# Mutating a minibinder against a LAGLIDADG homing endonuclease

The target is a Clostridium LAGLIDADG family homing endonuclease, possibly just one domain of it: MLNVEESFIGDFIRGIFDGDGSVYINTTKNKLSNGDIKEYKYLNVSISTGSINMAKQLSNLLNQKSIKAKIVKDSRKFHECWYVKIYEKNSILNLYKLMYTDAKLYMHRKKNVFNMMI

The starting binder has 81 residues: MKKFKNIEDLIKELEKLMKELEKKSSKKSKIAVTIIKIMIAMLKEKLKKGDSDDDEEFLLQKQVYFNRLLAFIASSDDDDN

A model of the two together, with the target as the first chain:
């Protein structure tokens, strides 16, 4: 059960994630020397924003909650586009717990992608 | 409970609150300032796009969040500093 502060911060982050967040399973296939195919699956988790200031502040907030995040610019766009990406497995778990513990309103599709891997 | 007429009104009140909180050095006030900065950036981006046709549900959600932010700030964390 989250305390009152964590519940408030979790609801805030989840609101942003439901609107501008992305979660999907990345699948990598490696062919072994014996010809077998080995499949590796990972979660890719990010939040997009057109504001570097938002990206910086969101990264700061996430790090205060033990969620390591990196800011990445999408250099391919005419418009300014920044991603706050979470790579580390423990950080993804902490983000999931922060956003969805005791949550009553959320995007089911995005939560379900986490559930496939957590 | 504070109600806001529009996005500009909400930004104005967030900036006012941020200035008051920046006088403090508690951990909780620093977190609140960080949240306010995120909210202002999001609201300014929405205004820039001219989404005045966004339903009142968006503004209502932000009003609820502002009031929760005030309650978060008003808790006893000021004793940390």
């Amino acid at each position: 059960m989250l305390n009152v502060e964590e519940s408030f911060i979790g609801d805030f982050i989840r609101g942003i994630f439901d609107g501008d967040g992305s979660v999907y399973i990345n699948t990598t296939k490696n062919k072994l020397s014996n010809g077998d195919i080995k499949e590796y699956k990972y979660l890719n988790v990010s939040i997009s924003t057109g504001s570097i200031n938002m990206a910086k502040q969101l990264s700061n907030l996430l790090n205060q909650k033990s969620i390591k995040a990196k800011i990445v610019k999408d250099s391919r766009k005419f418009h300014e586009c920044w991603y706050v990406k979470i790579y580390e497995k423990n950080s993804i778990l902490n983000l999931y717990k922060l956003m969805y513990t005791d949550a009553k309103l959320y995007m089911h599709r995005k939560k379900n992608v986490f559930n496939m891997m957590i | 409970m504070k109600k806001f007429k529009n996005i500009e009104d909400l930004i104005k009140e967030l900036e006012k609150l941020m200035k008051e909180l920046e006088k403090k050095s508690s951990k909780k006030s620093k977190i609140a300032v960080t949240i306010i900065k995120i909210m202002i950036a999001m609201l300014k981006e929405k205004l820039k796009k001219g989404d005045s046709d966004d339903d009142e549900e968006f503004l209502l959600q932000k009003q609820v969040y502002f009031n929760r932010l005030l309650a978060f700030i008003a808790s006893s964390d000021d004793d940390d500093n």

The site on the target is mostly helical. Phe8, Phe12, Ile16, Met54, Leu58 and Leu61 form a hydrophobic patch, bordered by Glu5, Asp11, Gln57, Gln64 and the Gly50–Ser51 loop. The binder covers it with its second and third helices.

All structures and outcomes here are computed predictions, not measurements. Every mutation is in the binder, and each variant is compared with the baseline, meaning the best design so far.

## The first helix and the patch's polar borders

L21V shortens a first-helix leucine that has no steady target contact. With L21V, predicted binding improves, and this becomes the baseline. Val21 makes no steady contact either, so the contacts don't explain the gain.

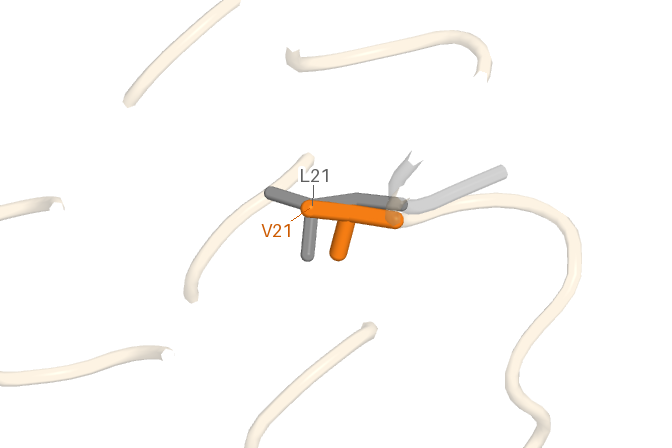
L21V has no target residue close enough to draw; close-ups show old side chains in gray, new ones in orange and target residues in blue. Dashes in these pictures mark polar contacts in a single prediction; the text goes by what most predictions agree on, which may be fewer bonds.

T34Q+K37N+E45T+F72Q changes residues that meet target Gln57 and Leu61 (Thr34), Gln57 (Lys37), the loop, faintly (Glu45), and Glu5 and Phe8 (Phe72). In this binder, the set sharply reduces predicted binding. No reliable complex emerges. Losing the aromatic cover on target Phe8 may contribute, but no mutation is isolated.

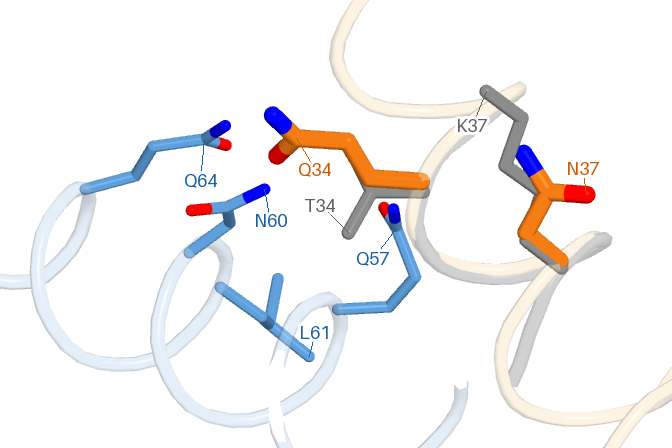
T34Q and K37N, overlaid on the earlier pose, near target Gln57, Asn60, Leu61 and Gln64.

I31V+K37R+R68F+F72M again changes Lys37 and Phe72, along with Ile31, which grazes the site, and Arg68, which lies against target Phe8 and salt-bridges to Asp11. What this does to predicted binding is weaken it greatly. The pose becomes uncertain, possibly in part because phenylalanine cannot pair with the target's aspartate.

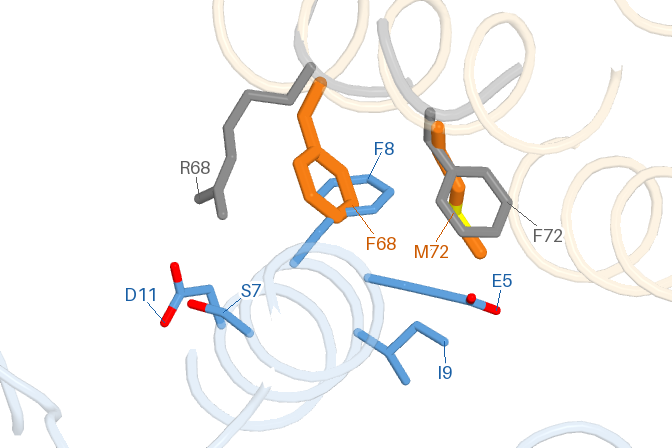
R68F and F72M, overlaid on the earlier pose, near target Glu5, Phe8, Ile9 and Asp11.

T34V swaps a hydroxyl for a methyl beside target Gln57 and Leu61. With T34V, modelled binding weakens sharply. The pose shifts and Val34 lands against target Phe12. Binder Ile35 loses target Leu61, while binder Tyr65 loses its hydrogen bond to the target's Asp11 backbone and Arg68 stops packing against that residue. Since valine and threonine are similar in shape, the hydroxyl probably helps set the pose.

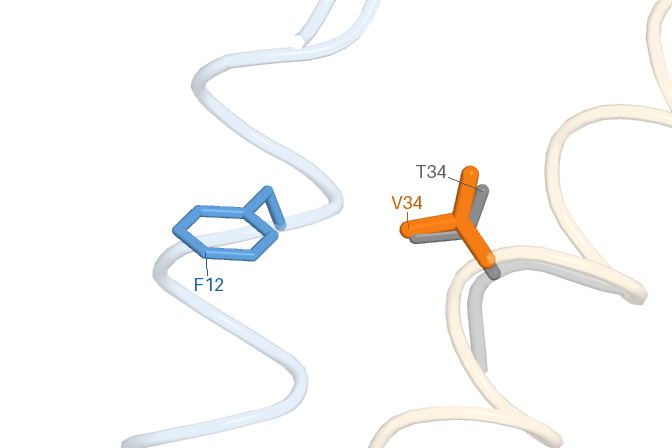
T34V, with the old binder overlaid on the new pose, near target Phe12.

## The loop edge and the hydrophobic center

E45M replaces a glutamate that only brushes target Gly50 and Ser51. In this binder, E45M boosts predicted binding and joins L21V in the baseline. Met45 rests against both loop residues and target Met54. A flexible, uncharged chain likely suits the edge of the hydrophobic patch better than a carboxylate.

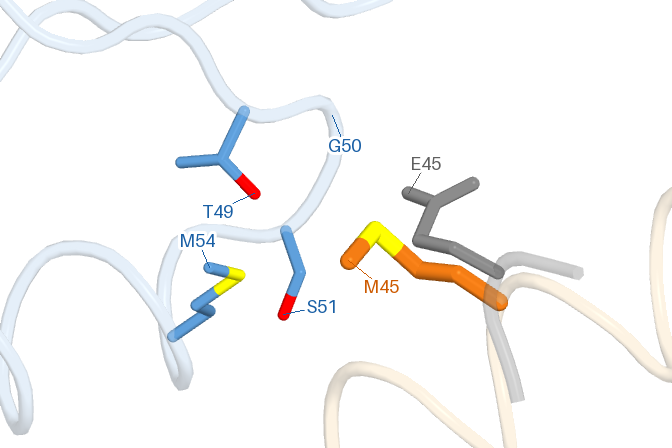
E45M beside target Thr49, Gly50, Ser51 and Met54.

M39E+M42I+L69Y+F72I alters residues covering target Phe12 (Met39), Ile16 and Met54 (Met42), Phe8 (Leu69), and Glu5, Phe8 and Ile9 (Phe72). What the set does to predicted binding is weaken it severely. The model finds no convincing placement. A charge against target Phe12 is one plausible cost among several.

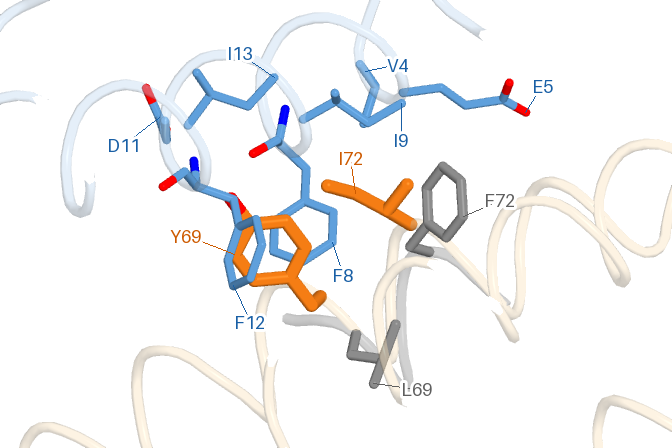
F72I and L69Y, overlaid on the earlier pose, near target Glu5, Phe8, Ile9 and Phe12.

R68Q replaces just the arginine that meets target Phe8 and Asp11. With R68Q, computed binding weakens sharply, and no dependable pose remains. Glutamine is shorter and neutral, so it probably cannot match arginine's combination of aromatic packing and a salt bridge.

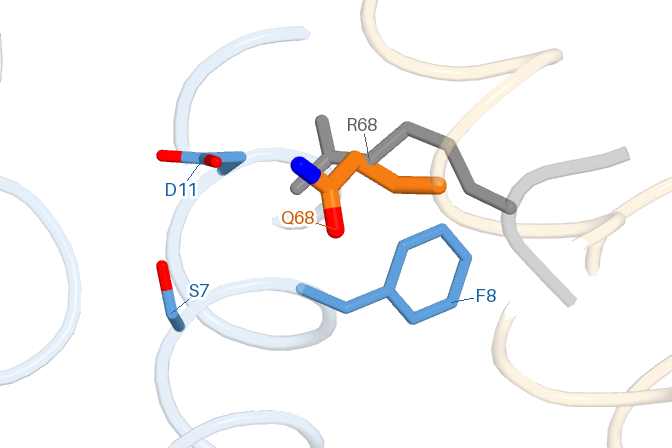
R68Q beside target Ser7, Phe8 and Asp11.

## Along the target's Gln57 helix and across to Phe12

T34S removes a methyl from Thr34, which in this baseline touches target Gln57 and Leu61 and hydrogen-bonds to Gln64. In this binder, T34S does not appreciably alter predicted binding, and the baseline stays. Ser34 only skims those residues and Asn60, and binder Met45 loses target Met54. Set beside T34V, this suggests the hydroxyl matters more than the methyl.

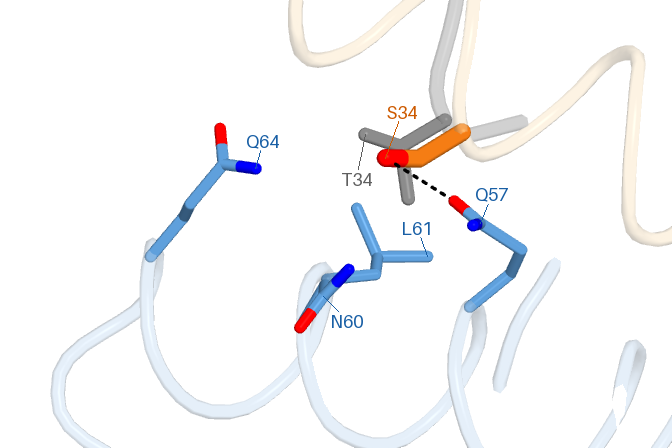
T34S beside target Gln57, Asn60, Leu61 and Gln64.

I31L+M42F+Y65F+F72H changes the binder's contacts with target Ile9 (Ile31), Ile16 and Met54 (Met42), Phe12 and the Asp11 backbone (Tyr65), and Glu5, Phe8 and Ile9 (Phe72). What this does to predicted binding is weaken it greatly. Leu31 adds target Glu5 and Leu61, and Phe65 adds Phe8 but loses the backbone hydrogen bond. Phe42 keeps only target Met54, and His72 only Glu5. Binder Lys28 and Met45 also lose packing. The losses apparently outweigh the gains, though no single mutation can be blamed.

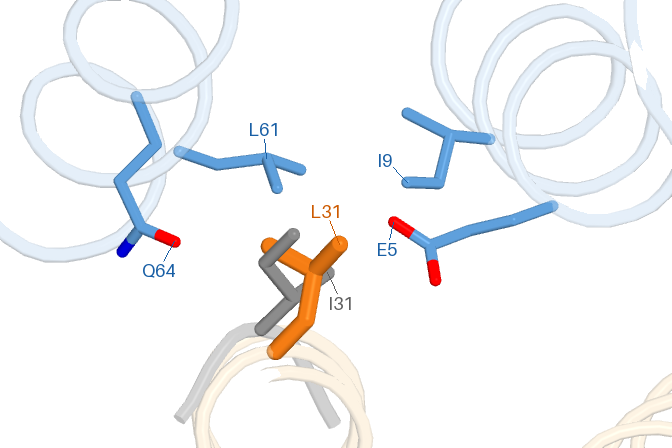
I31L beside target Glu5, Ile9, Leu61 and Gln64.

K37Q removes the charge from a lysine lying against target Gln57. With K37Q, predicted binding holds steady, so the baseline is unchanged. Gln37 keeps the same contact, which suggests that it needs no charge.

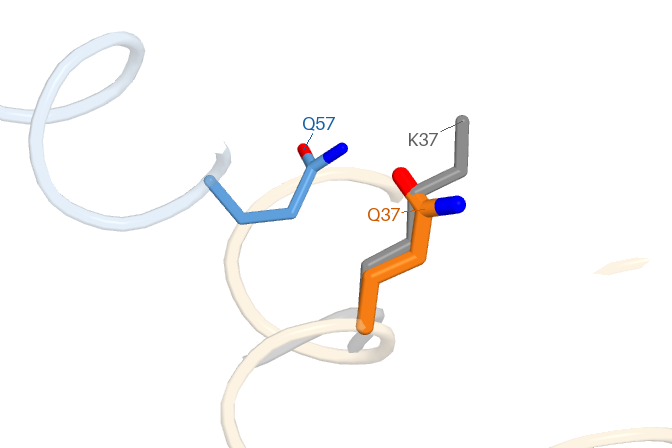
K37Q beside target Gln57.

K30H+T34I+I38W+R68D changes Thr34, Arg68, Lys30, which grazes target Gln64, and Ile38, which nestles among target Phe12, Met54, Gln57, Leu58 and Leu61. In this binder, the combination greatly reduces predicted binding. No trustworthy pose results. Tryptophan may crowd the center, isoleucine lacks the hydroxyl, and aspartate would likely repel target Asp11.

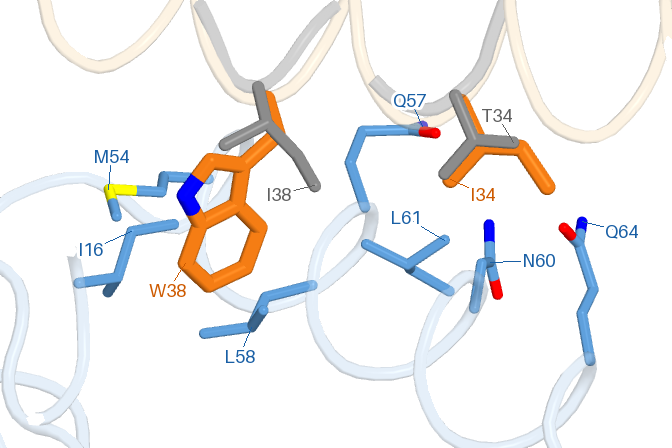
I38W and T34I, overlaid on the earlier pose, near target Met54, Gln57, Leu58 and Leu61.

M39L puts a branched side chain where methionine touches target Phe12. What M39L does to predicted binding is weaken it. Leu39 still reaches that ring, but binder Lys28 loses its packing and salt bridge with target Glu5, and binder Met45 loses target Met54. Leucine's less adaptable shape may nudge the helix.

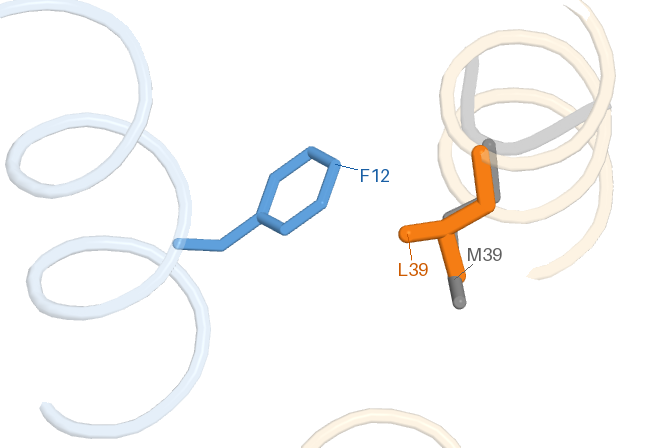
M39L beside target Phe12.

## The rims near target Ser51 and Glu5

M45H+L69W+F72L+S75R changes Met45 at the target's loop, Leu69 and Phe72 over target Phe8, and Ser75, which just reaches target Glu5. With these mutations, modelled binding weakens sharply. The complex is no longer confidently placed. Added bulk at 69 and 75 could be responsible, but neither is tested alone.

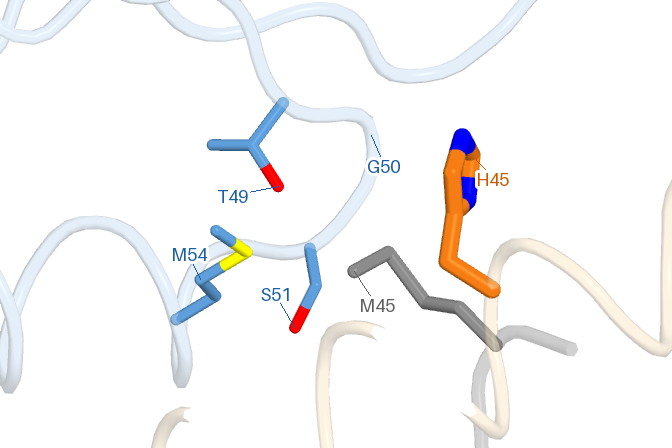
M45H beside target Thr49, Gly50, Ser51 and Met54.

S52G changes a binder loop residue with no steady target contact. In this binder, S52G does not noticeably alter predicted binding and is not kept. Gly52 likewise stays off the interface.

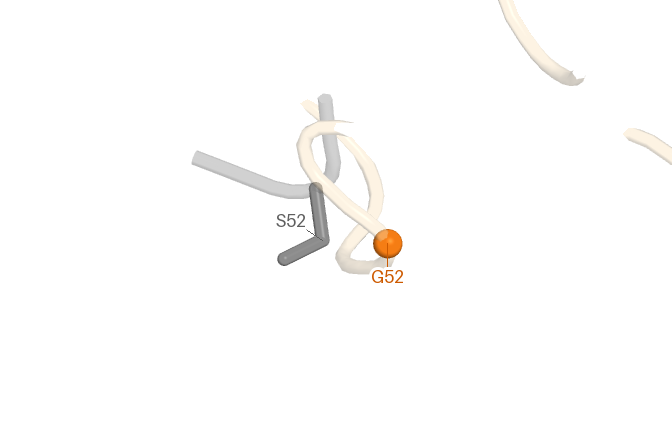
S52G, with no target residue close enough to draw.

T34S+K37Q+F72L+I73V combines the earlier mutations beside target Gln57 with changes to Phe72, on target Glu5, Phe8 and Ile9, and Ile73, which has no steady contact. What the set does to predicted binding is strengthen it, and all four enter the baseline.

Ser34 now hydrogen-bonds to target Gln57 and touches Leu61, Gln37 stays on Gln57, Leu72 keeps only Glu5, and Val73 remains off the interface. Binder Ile31 gains target Leu61 and binder Tyr65 gains Phe8, while Met45 gives up target Gly50 and Met54. T34S and K37Q were each neutral alone, so the gain may come from the other mutations or from the combination.

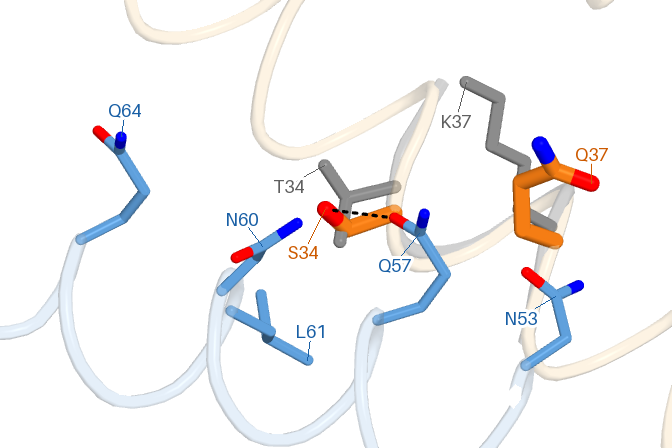
T34S and K37Q near target Asn53, Gln57, Asn60, Leu61 and Gln64.

## Around target Asp11 and Phe8

R68Q returns on this baseline, where Arg68 still meets target Phe8 and Asp11. With R68Q, predicted binding again weakens sharply. No reliable pose forms, suggesting that the reworked interface still depends on arginine.

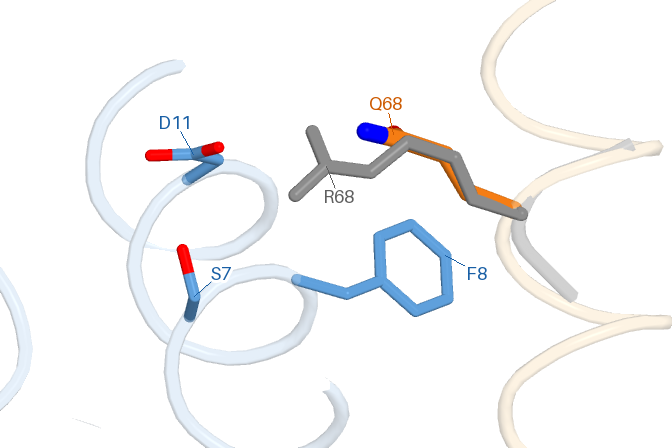
R68Q, overlaid on the earlier pose, near target Ser7, Phe8 and Asp11.

V64D+Y65M+R68Q+S75T changes binder Arg68, Val64 (no steady contact), Tyr65 (on target Phe8 and Phe12) and Ser75 (hydrogen-bonded to target Glu5). In this binder, the set greatly reduces predicted binding and leaves the pose unresolved. R68Q alone does as much, so little can be inferred about the others.

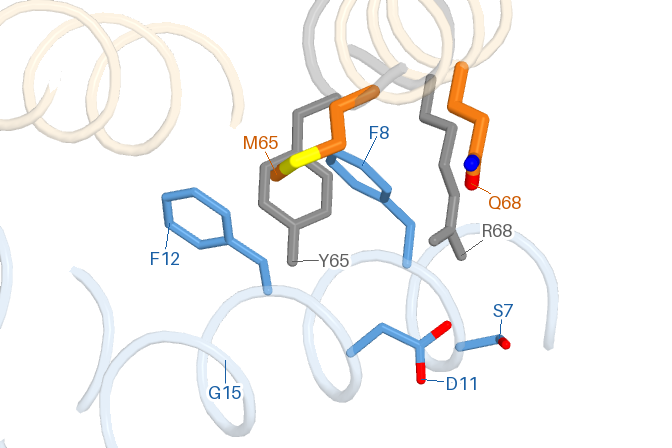
Y65M and R68Q near target Ser7, Phe8, Asp11, Phe12 and Gly15.

I35W+A41I+M45R+L72F replaces residues touching target Phe8, Phe12 and Leu61 (Ile35), Met54 (Ala41), Ser51 (Met45) and Glu5 (Leu72). What this does to predicted binding is weaken it severely. No convincing complex is found. Every replacement is larger, so crowding is plausible, although earlier baselines accommodate Phe72.

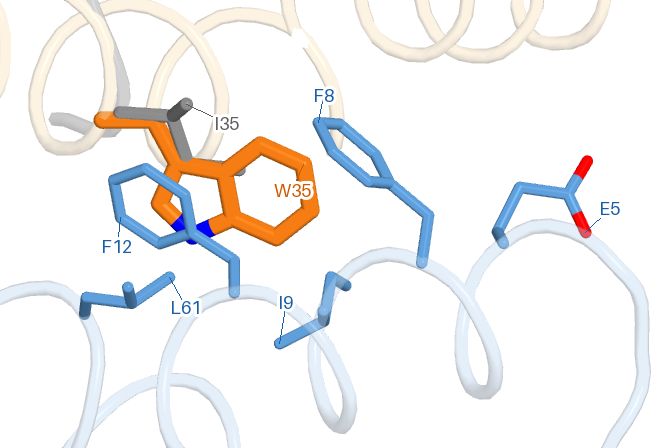
I35W, overlaid on the earlier pose, near target Phe8, Ile9, Phe12 and Leu61.

## What this target wants

The best design carries L21V+T34S+K37Q+E45M+F72L+I73V and is predicted to bind far better than the start, with a confidently modelled interface: MKKFKNIEDLIKELEKLMKEVEKKSSKKSKIAVSIIQIMIAMLKMKLKKGDSDDDEEFLLQKQVYFNRLLALVASSDDDDN

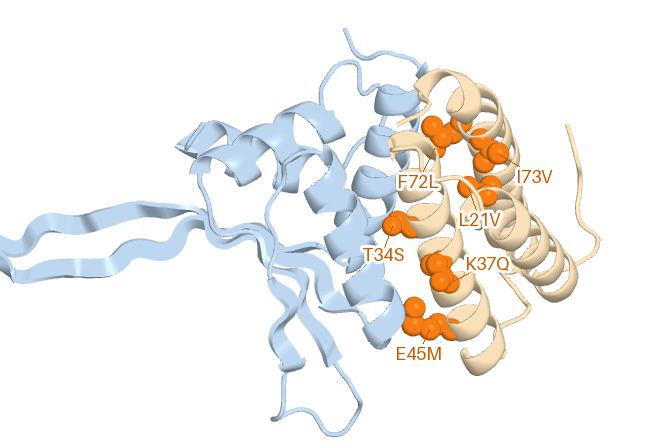
The final complex, with the target pale blue, the binder pale orange and side chains that differ from the start as orange spheres.

The predictions favor a hydrophobic center, with binder Ile31, Ile35, Ile38, Met39, Ala41, Met42, Tyr65 and Leu69 covering the target's patch. Methionine is preferred to leucine at 39 and to glutamate at 45. The other central residues are supported mainly by their contacts, since none is mutated alone.

At the borders, the predictions favor Arg68 against target Asp11 and Phe8, and a small hydroxyl side chain at 34 near target Gln57. Position 37 accepts lysine or glutamine, and 72 can be phenylalanine or, in the final combination, leucine. Binder Lys28 and Ser75 supply polar partners for target Glu5.

The clearest things to avoid are losing Arg68 and removing the hydroxyl at 34. Bulky or charged replacements in the center also look risky, though that evidence comes only from combined mutations.